# Design review: a nanobody against ferredoxin

Ferredoxin target: MVKVTIDREGCISCEACWLLCPDFFEQNPNDELSQVTKPYRLGDDPAEGDAPASQEDCVREAADQCPVTVIFVED

Starting nanobody (VHH): QLQLVESGGGLVQAGGSLRLSCTASGSTNGMGWFRQGPGKEREFVAYIRINRGRIPYADSVKGRFTISRDNAKNTLYLQMNSLKSEDTAVYYCAAIALEGGRFPVVWGKGTRVTVSS

Here is the predicted structure of the unmutated complex.
């Protein structure tokens, strides 16, 4: 598993992350910002999640493609 | 594949105005403007989605710059008013490609804006 953190205040809602990795990232309907989906969310924090091996490639690509670089992946 | 072509850059006096354009070769999702000043990292300027939603601006440009788009022409605009020397940069268009697969974010080559005093 890898830990994923989103700096949600810096998110511009560009949609790239949930287009690339829709099982892990979603748009929060209230503030429009990227958040981790419930199955992978750590506690109740929308900015923190654990990605299993099956999601690791798309999560890394979402971080790489983020135009404002607000997605961080820790091994 | 999807290509973005910026135009409208140039030399302008401080306090002046410019309008940048970016034409996409096909349909996009959201589009936005970024800029890179001399010796600086690329920074966010403004972003607009194809659908309704918030239109975020960098704090440094709020009230002076306006982003808009013409979906029928696949064209993004940036109206820049009350220009300052700090606005001198290469301005890049970015877009989210609908059929981008693993690389949905596409960047243009940039258009240079120079603001002189």
């Amino acid at each position: 598993m890898v830990k994923v953190t989103i700096d949600r205040e810096g998110c511009i809602s560009c949609e790239a992350c949930w287009l690339l990795c829709p099982d892990f990232f979603e748009q929060n309907p209230n503030d429009e910002l990227s958040q981790v989906t419930k199955p992978y969310r750590l506690g109740d924090d929308p900015a923190e999640g654990d990605a299993p091996a099956s999601q690791e490639d798309c999560v890394r690509e979402a971080a790489d493609q983020c135009p404002v670089t607000v997605i961080f992946v820790e091994d | 594949q999807l290509q973005l072509v910026e135009s409208g850059g140039g030399l302008v006096q401080a306090g002046g105005s410019l309008r940048l354009s970016c034409t996409a070769s096909g349909s996009t999702n959201g589009m936005g403007w970024f800029r890179q000043g001399p010796g600086k990292e690329r920074e966010f300027v403004a972003y607009i989605r194809i659908n309704r939603g918030r239109i975020p601006y960098a704090d440094s440009v709020k009230g002076r710059f306006t982003i808009s788009r013409d979906n029928a022409k696949n064209t993004l605009y940036l109206q820049m008013n009350s220009l300052k020397s700090e606005d001198t940069a290469v301005y890049y268009c970015a877009a989210i490609a609908l059929e981008g697969g693993r690389f949905p974010v596409v960047w243009g080559k940039g258009t240079r804006v120079t603001v002189s005093s």

The site centres on the ferredoxin loop from Cys11 to Glu15, together with nearby Pro67 and Val68. It offers hydrophobic surface alongside the acidic side chains of Glu15 and Glu32. In the starting design, binder Tyr47 lies against target Ile12 and Cys14, and binder Ile96 also meets Cys14. The nanobody's Phe34, Phe44 and Trp107 cover the target's Pro67 and Val68, while its Asn29, Arg49 and Arg54 supply polar contacts.

Nothing here has been assayed: the structures and all effects on binding are a model's predictions. Numbering is sequential along each chain and follows no antibody scheme. Each candidate is compared with the baseline, the best design up to that point.

## 1. Ile50 to Leu

Changing Ile50 to Leu has essentially no predicted effect on binding. Neither isomer keeps a stable contact with ferredoxin, which may explain the indifference. Binder Pro104 loses its contact with target Gln65 at no evident cost, and the starting design remains the baseline.

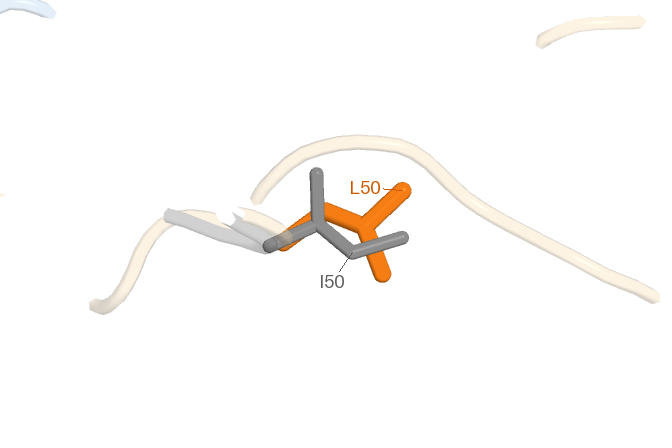
Ile50 to Leu, with the old side chain in gray and the new in orange; target residues, blue in these close-ups, are too distant to appear. Here and below, any dashes link polar atoms that lie close in one sampled model; the text counts only contacts that most of the models share.

## 2. Gly53 to Lys

In terms of predicted binding, Gly53 to Lys is neither a gain nor a loss. Like glycine, the lysine only grazes target Glu32, despite their opposite charges. Binder Arg49 gains contacts with target Ser13 and Glu15, while packing against target Gln65 falls away. Gly53 stays.

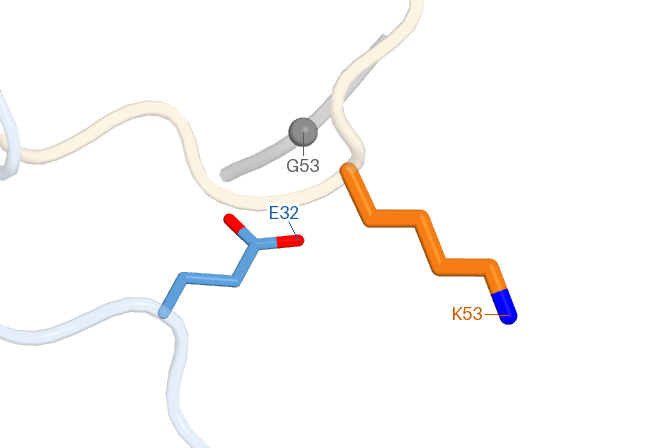
Gly53 to Lys, shown with target Glu32.

## 3. Asn29 to Arg

Following the substitution of Asn29 to Arg, modelled binding is enhanced. A hydrogen bond to target Glu15 becomes a salt bridge, and the longer side chain rests on target Leu19. Arginine plausibly suits this spot because it combines a charged tip with an aliphatic stem. The backbone of binder Arg102 also gains a hydrogen bond to target Gln65. Arg29 joins the baseline.

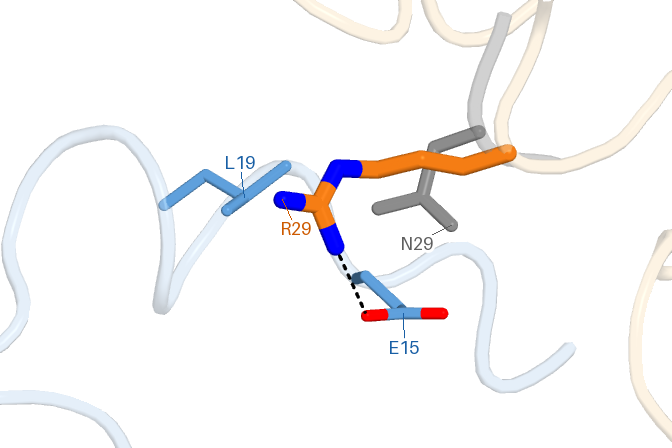
Asn29 to Arg, shown with target Glu15 and Leu19.

## 4. Pro56 to Val

In the Pro56 to Val variant, predicted recognition of the target is about equal to the baseline's. Valine only brushes target Ile12, where proline sits snugly. Binder Arg52 and Arg54 gain salt bridges to target Glu32, while Arg54 loses its hydrogen bond to the target's Cys11 backbone. These shifts may cancel, and Pro56 is kept.

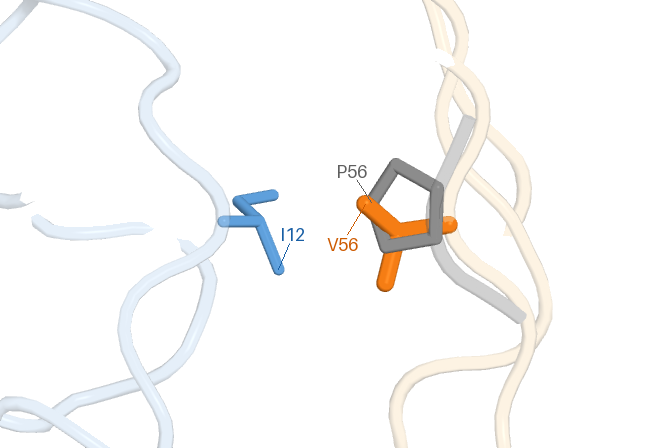
Pro56 to Val, shown with target Ile12.

## 5. Tyr47 to Ala

Tyr47 to Ala is predicted to weaken binding severely. The tyrosine covers target Ile12 and Cys14, a surface that a methyl group probably cannot span. The variant cannot be placed reliably on the target, so its contacts are unknown. Tyr47 stays.

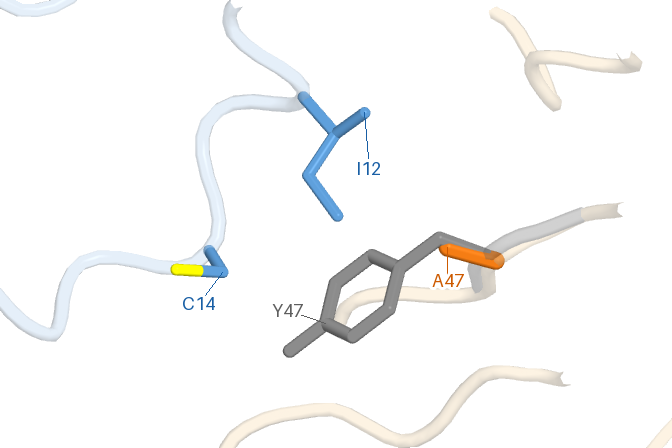
Tyr47 to Ala, overlaid on the baseline's pose, with target Ile12 and Cys14.

## 6. Pro104 to Arg

For computed binding, Pro104 to Arg is an improvement over the baseline. Proline rests against target Leu20 and Gln65, whereas arginine merely skims Gln65, so the local contacts do not explain the gain.

The benefit may be indirect: binder Arg54 gains a salt bridge to target Glu32, and binder Ile96 reaches target Glu15 and Ala16. Against that, binder Phe34, Arg54 and Arg102 lose contacts with target Val68, Cys11 and Gln65, respectively. Arg104 is carried forward.

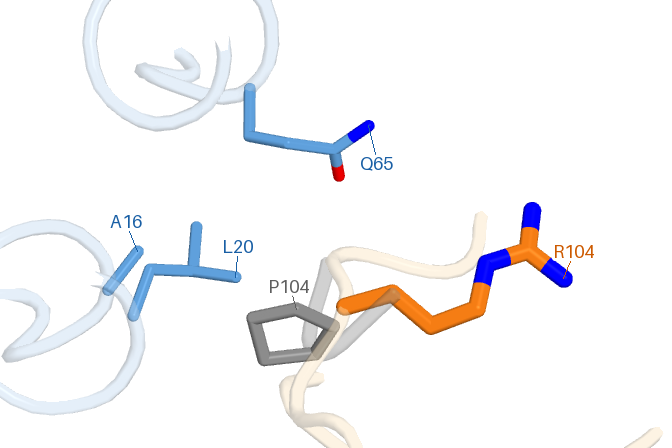
Pro104 to Arg, shown with target Ala16, Leu20 and Gln65.

## 7. Tyr47 to Leu

With Tyr47 to Leu, predicted binding is reduced. Leucine still meets target Ile12 and Cys14 but lacks tyrosine's hydrogen bond to the Cys14 backbone. Surrounding packing shifts too, with binder Pro56 leaving target Ile12 and binder Ile96 trading target Cys14 for Leu19. Hydrophobicity alone seems insufficient here, and the substitution is dropped.

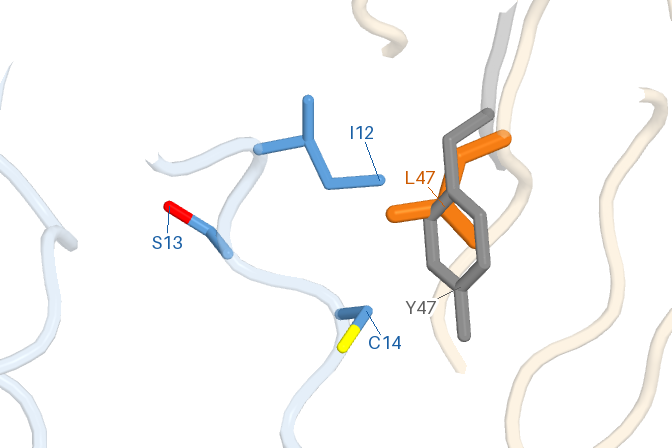
Tyr47 to Leu, shown with target Ile12, Ser13 and Cys14.

## 8. Ile50 to Ser

In the Ile50 to Ser variant, modelled recognition roughly matches the baseline's. Serine makes only glancing contact with target Glu15, consistent with a peripheral position. Binder Arg29 loses its salt bridge to that glutamate without a clear penalty. The baseline is unchanged.

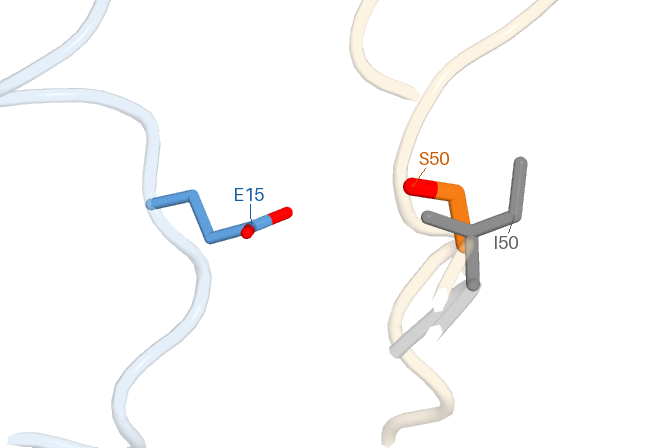
Ile50 to Ser, shown with target Glu15.

## 9. Tyr47 to Met

Tyr47 to Met greatly weakens predicted binding. Like leucine, methionine keeps contact with target Ile12 and Cys14 but forfeits the backbone hydrogen bond, and binder Pro56 again leaves Ile12. A flexible chain may be a poor stand-in for a rigid ring, though the contacts do not explain why the penalty exceeds leucine's. Tyr47 is retained.

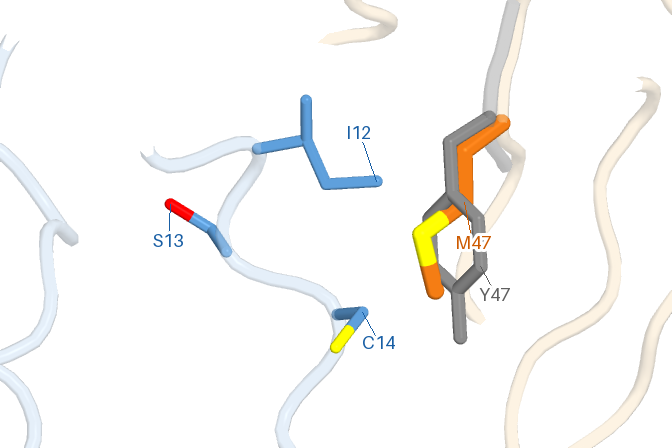
Tyr47 to Met, shown with target Ile12, Ser13 and Cys14.

## 10. Ile96 to Val

In terms of expected binding, Ile96 to Val is a step up from the baseline. Valine, a carbon smaller, holds on to target Cys14 and Ala16 and releases Glu15. Binder Phe34 regains target Val68, while binder Arg54 recovers its hydrogen bond to target Cys11 and exchanges its salt bridge with target Glu32 for packing. The smaller side chain may let the surfaces settle together. Val96 enters the baseline.

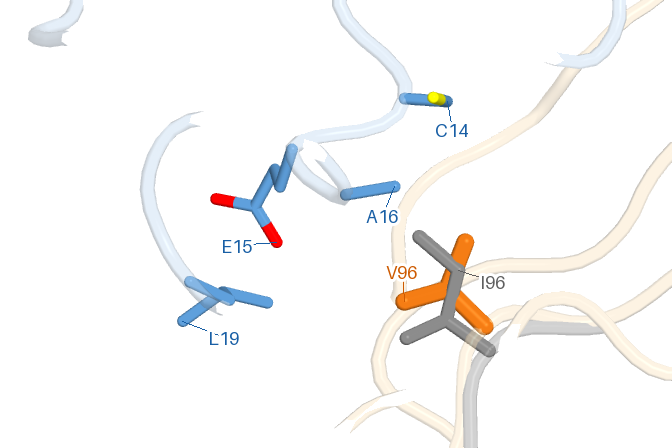
Ile96 to Val, shown with target Cys14, Glu15, Ala16 and Leu19.

## 11. Val96 to Trp

Following the change of Val96 to Trp, predicted binding is sharply reduced. Valine fits against target Cys14 and Ala16, where a bulky indole probably has no room. No dependable bound arrangement emerges, so crowding remains an inference. Val96 stays.

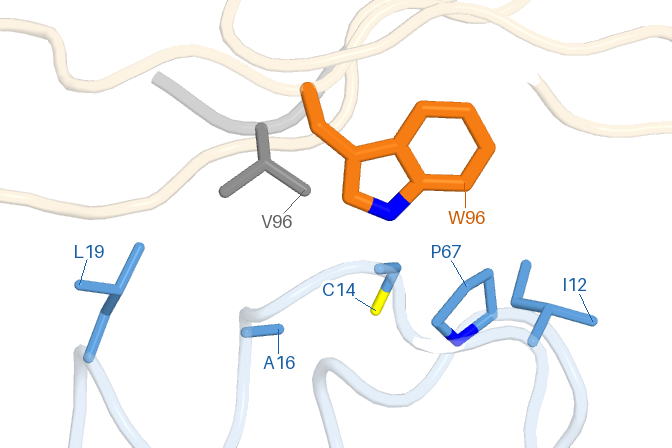
Val96 to Trp, shown with target Ile12, Cys14, Ala16, Leu19 and Pro67.

## 12. Arg49 to Thr

In the Arg49 to Thr variant, computed recognition is about level with the baseline's. Arginine lies along target Ser13 and Glu15 and forms a salt bridge with Glu32, while threonine scarcely reaches Ile12 and Ser13. Binder Arg29 and Val96 also lose some packing. The contacts do not explain why this costs so little. Arg49 is kept, although it appears dispensable.

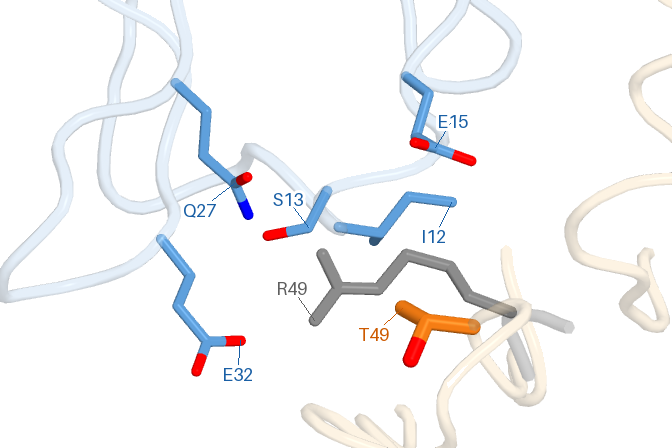
Arg49 to Thr, shown with target Ile12, Ser13, Glu15, Gln27 and Glu32.

## 13. Val96 to Tyr

Val96 to Tyr is expected to weaken binding drastically. As with tryptophan, the model finds no trustworthy placement for the nanobody. Both results suggest that the space beside target Cys14 and Ala16 is too tight for a large aromatic ring. The baseline keeps valine.

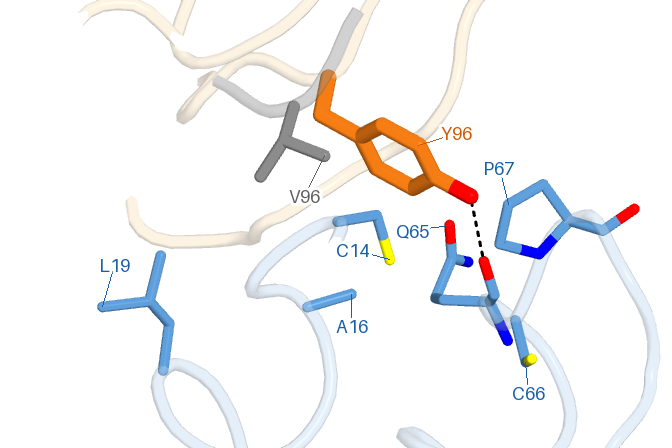
Val96 to Tyr, shown with target Cys14, Ala16, Leu19, Gln65, Cys66 and Pro67.

## 14. Arg29 to Ile

For predicted binding, Arg29 to Ile is a step backward. Isoleucine touches target Glu15 and Leu19 but cannot pair with the glutamate's charge. Binder Arg49 picks up a salt bridge to Glu15, apparently without making up the difference. Arg29 remains.

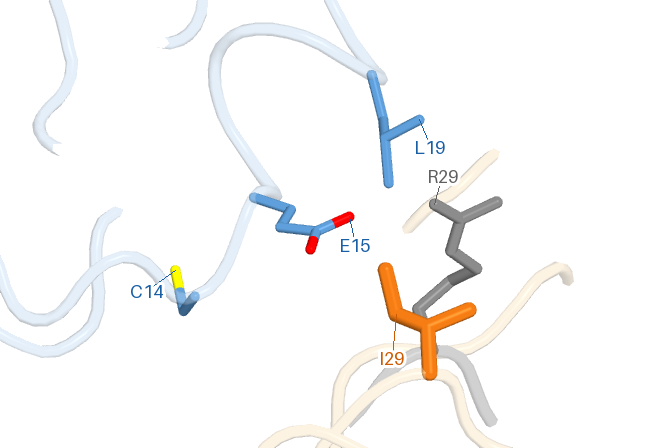
Arg29 to Ile, shown with target Cys14, Glu15 and Leu19.

## 15. Gly53 to Asn

With Gly53 to Asn, modelled binding is diminished. Glycine's faint contact with target Glu32 disappears, and neighbouring binder Arg54 loses its hydrogen bonds to target Cys11 and Glu32. Since lysine is tolerated here, size alone is an unlikely cause; asparagine may instead disturb how the loop presents Arg54. The substitution is not kept.

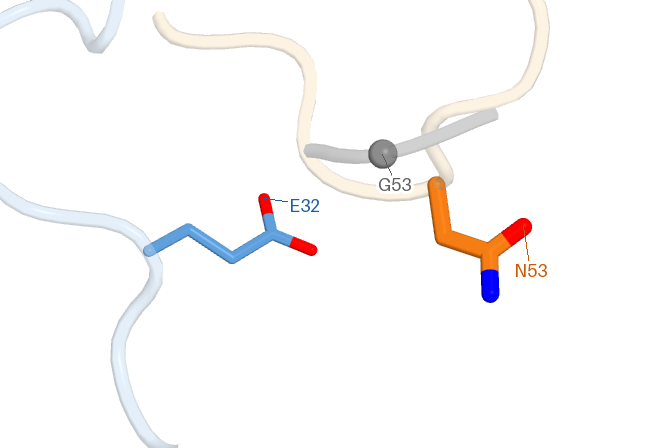
Gly53 to Asn, shown with target Glu32.

## 16. Arg29 to His

In the Arg29 to His variant, predicted recognition is poorer than in the baseline. Histidine stays against target Leu19 but loses the salt bridge to Glu15, as might be expected of a shorter, mostly neutral side chain. Together with asparagine and isoleucine, it suggests that this position rewards both reach and positive charge. Arg29 stays.

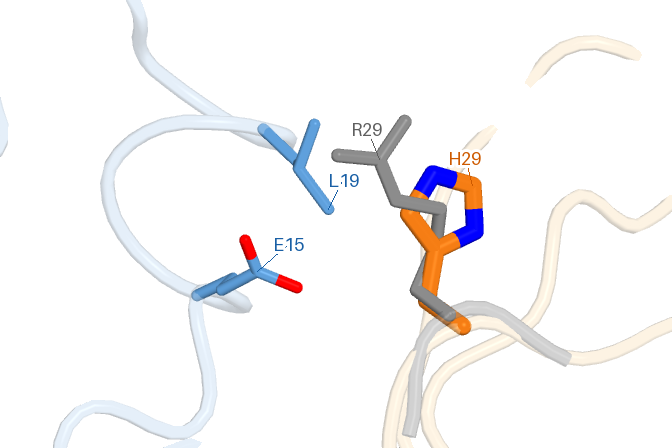
Arg29 to His, shown with target Glu15 and Leu19.

## 17. Gly53 to Arg

Gly53 to Arg has no appreciable effect on predicted binding. The arginine leans on target Glu32 and forms a salt bridge with it, but the backbone of binder Arg54 loses its hydrogen bond to the same residue. The exchange appears roughly even, and Gly53 is retained.

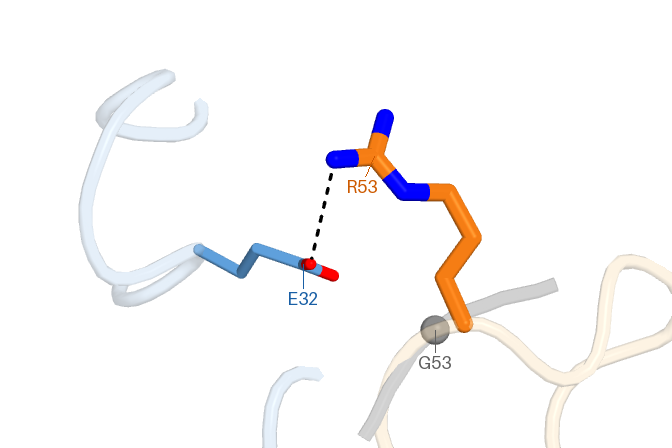
Gly53 to Arg, shown with target Glu32.

## The final design and what the target wants

The best design overall is candidate 10, which combines Asn29 to Arg, Pro104 to Arg and Ile96 to Val. Its predicted binding is far better than the starting design's, and its interface is modelled with moderate confidence.

Final nanobody: QLQLVESGGGLVQAGGSLRLSCTASGSTRGMGWFRQGPGKEREFVAYIRINRGRIPYADSVKGRFTISRDNAKNTLYLQMNSLKSEDTAVYYCAAVALEGGRFRVVWGKGTRVTVSS

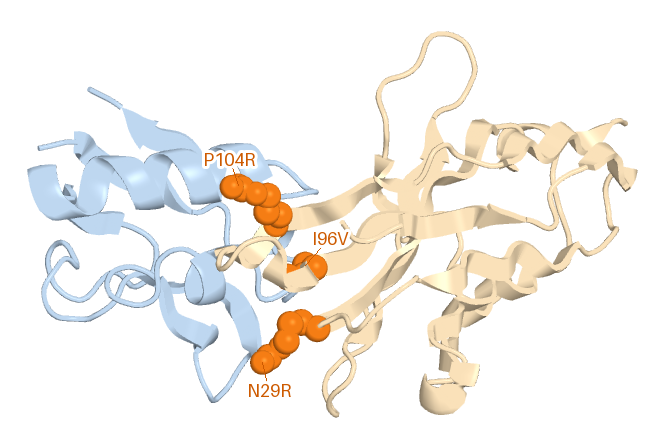
The final complex, with ferredoxin in pale blue, the nanobody in pale orange and the side chains that differ from the start as orange spheres.

The predictions favor a close fit around target Ile12 and Cys14. At binder position 47 they prefer tyrosine, which both covers these residues and hydrogen-bonds to the target backbone. At position 96 they prefer a compact valine against target Cys14 and Ala16, and at position 29 an arginine spanning target Glu15 and Leu19. Arginine is also favored over proline at binder position 104, though it has no firm target contact in the final model.

Binder Phe34, Phe44 and Trp107 provide aromatic cover for target Ile12, Pro67 and Val68. Binder Arg54 hydrogen-bonds to target Cys11, Ser13 and Glu32, and binder Arg102, Phe103 and Val105 engage target Glu61, Leu19 and Gln65, respectively. None of these positions is varied, so their importance is inferred from structure alone.

Binder positions 49, 50 and 56 tolerate the substitutions tried, and extra positive charge at 53 brings no predicted gain. The predictions argue against large aromatics at 96, alanine, leucine or methionine at 47, shorter neutral side chains at 29, and asparagine at 53.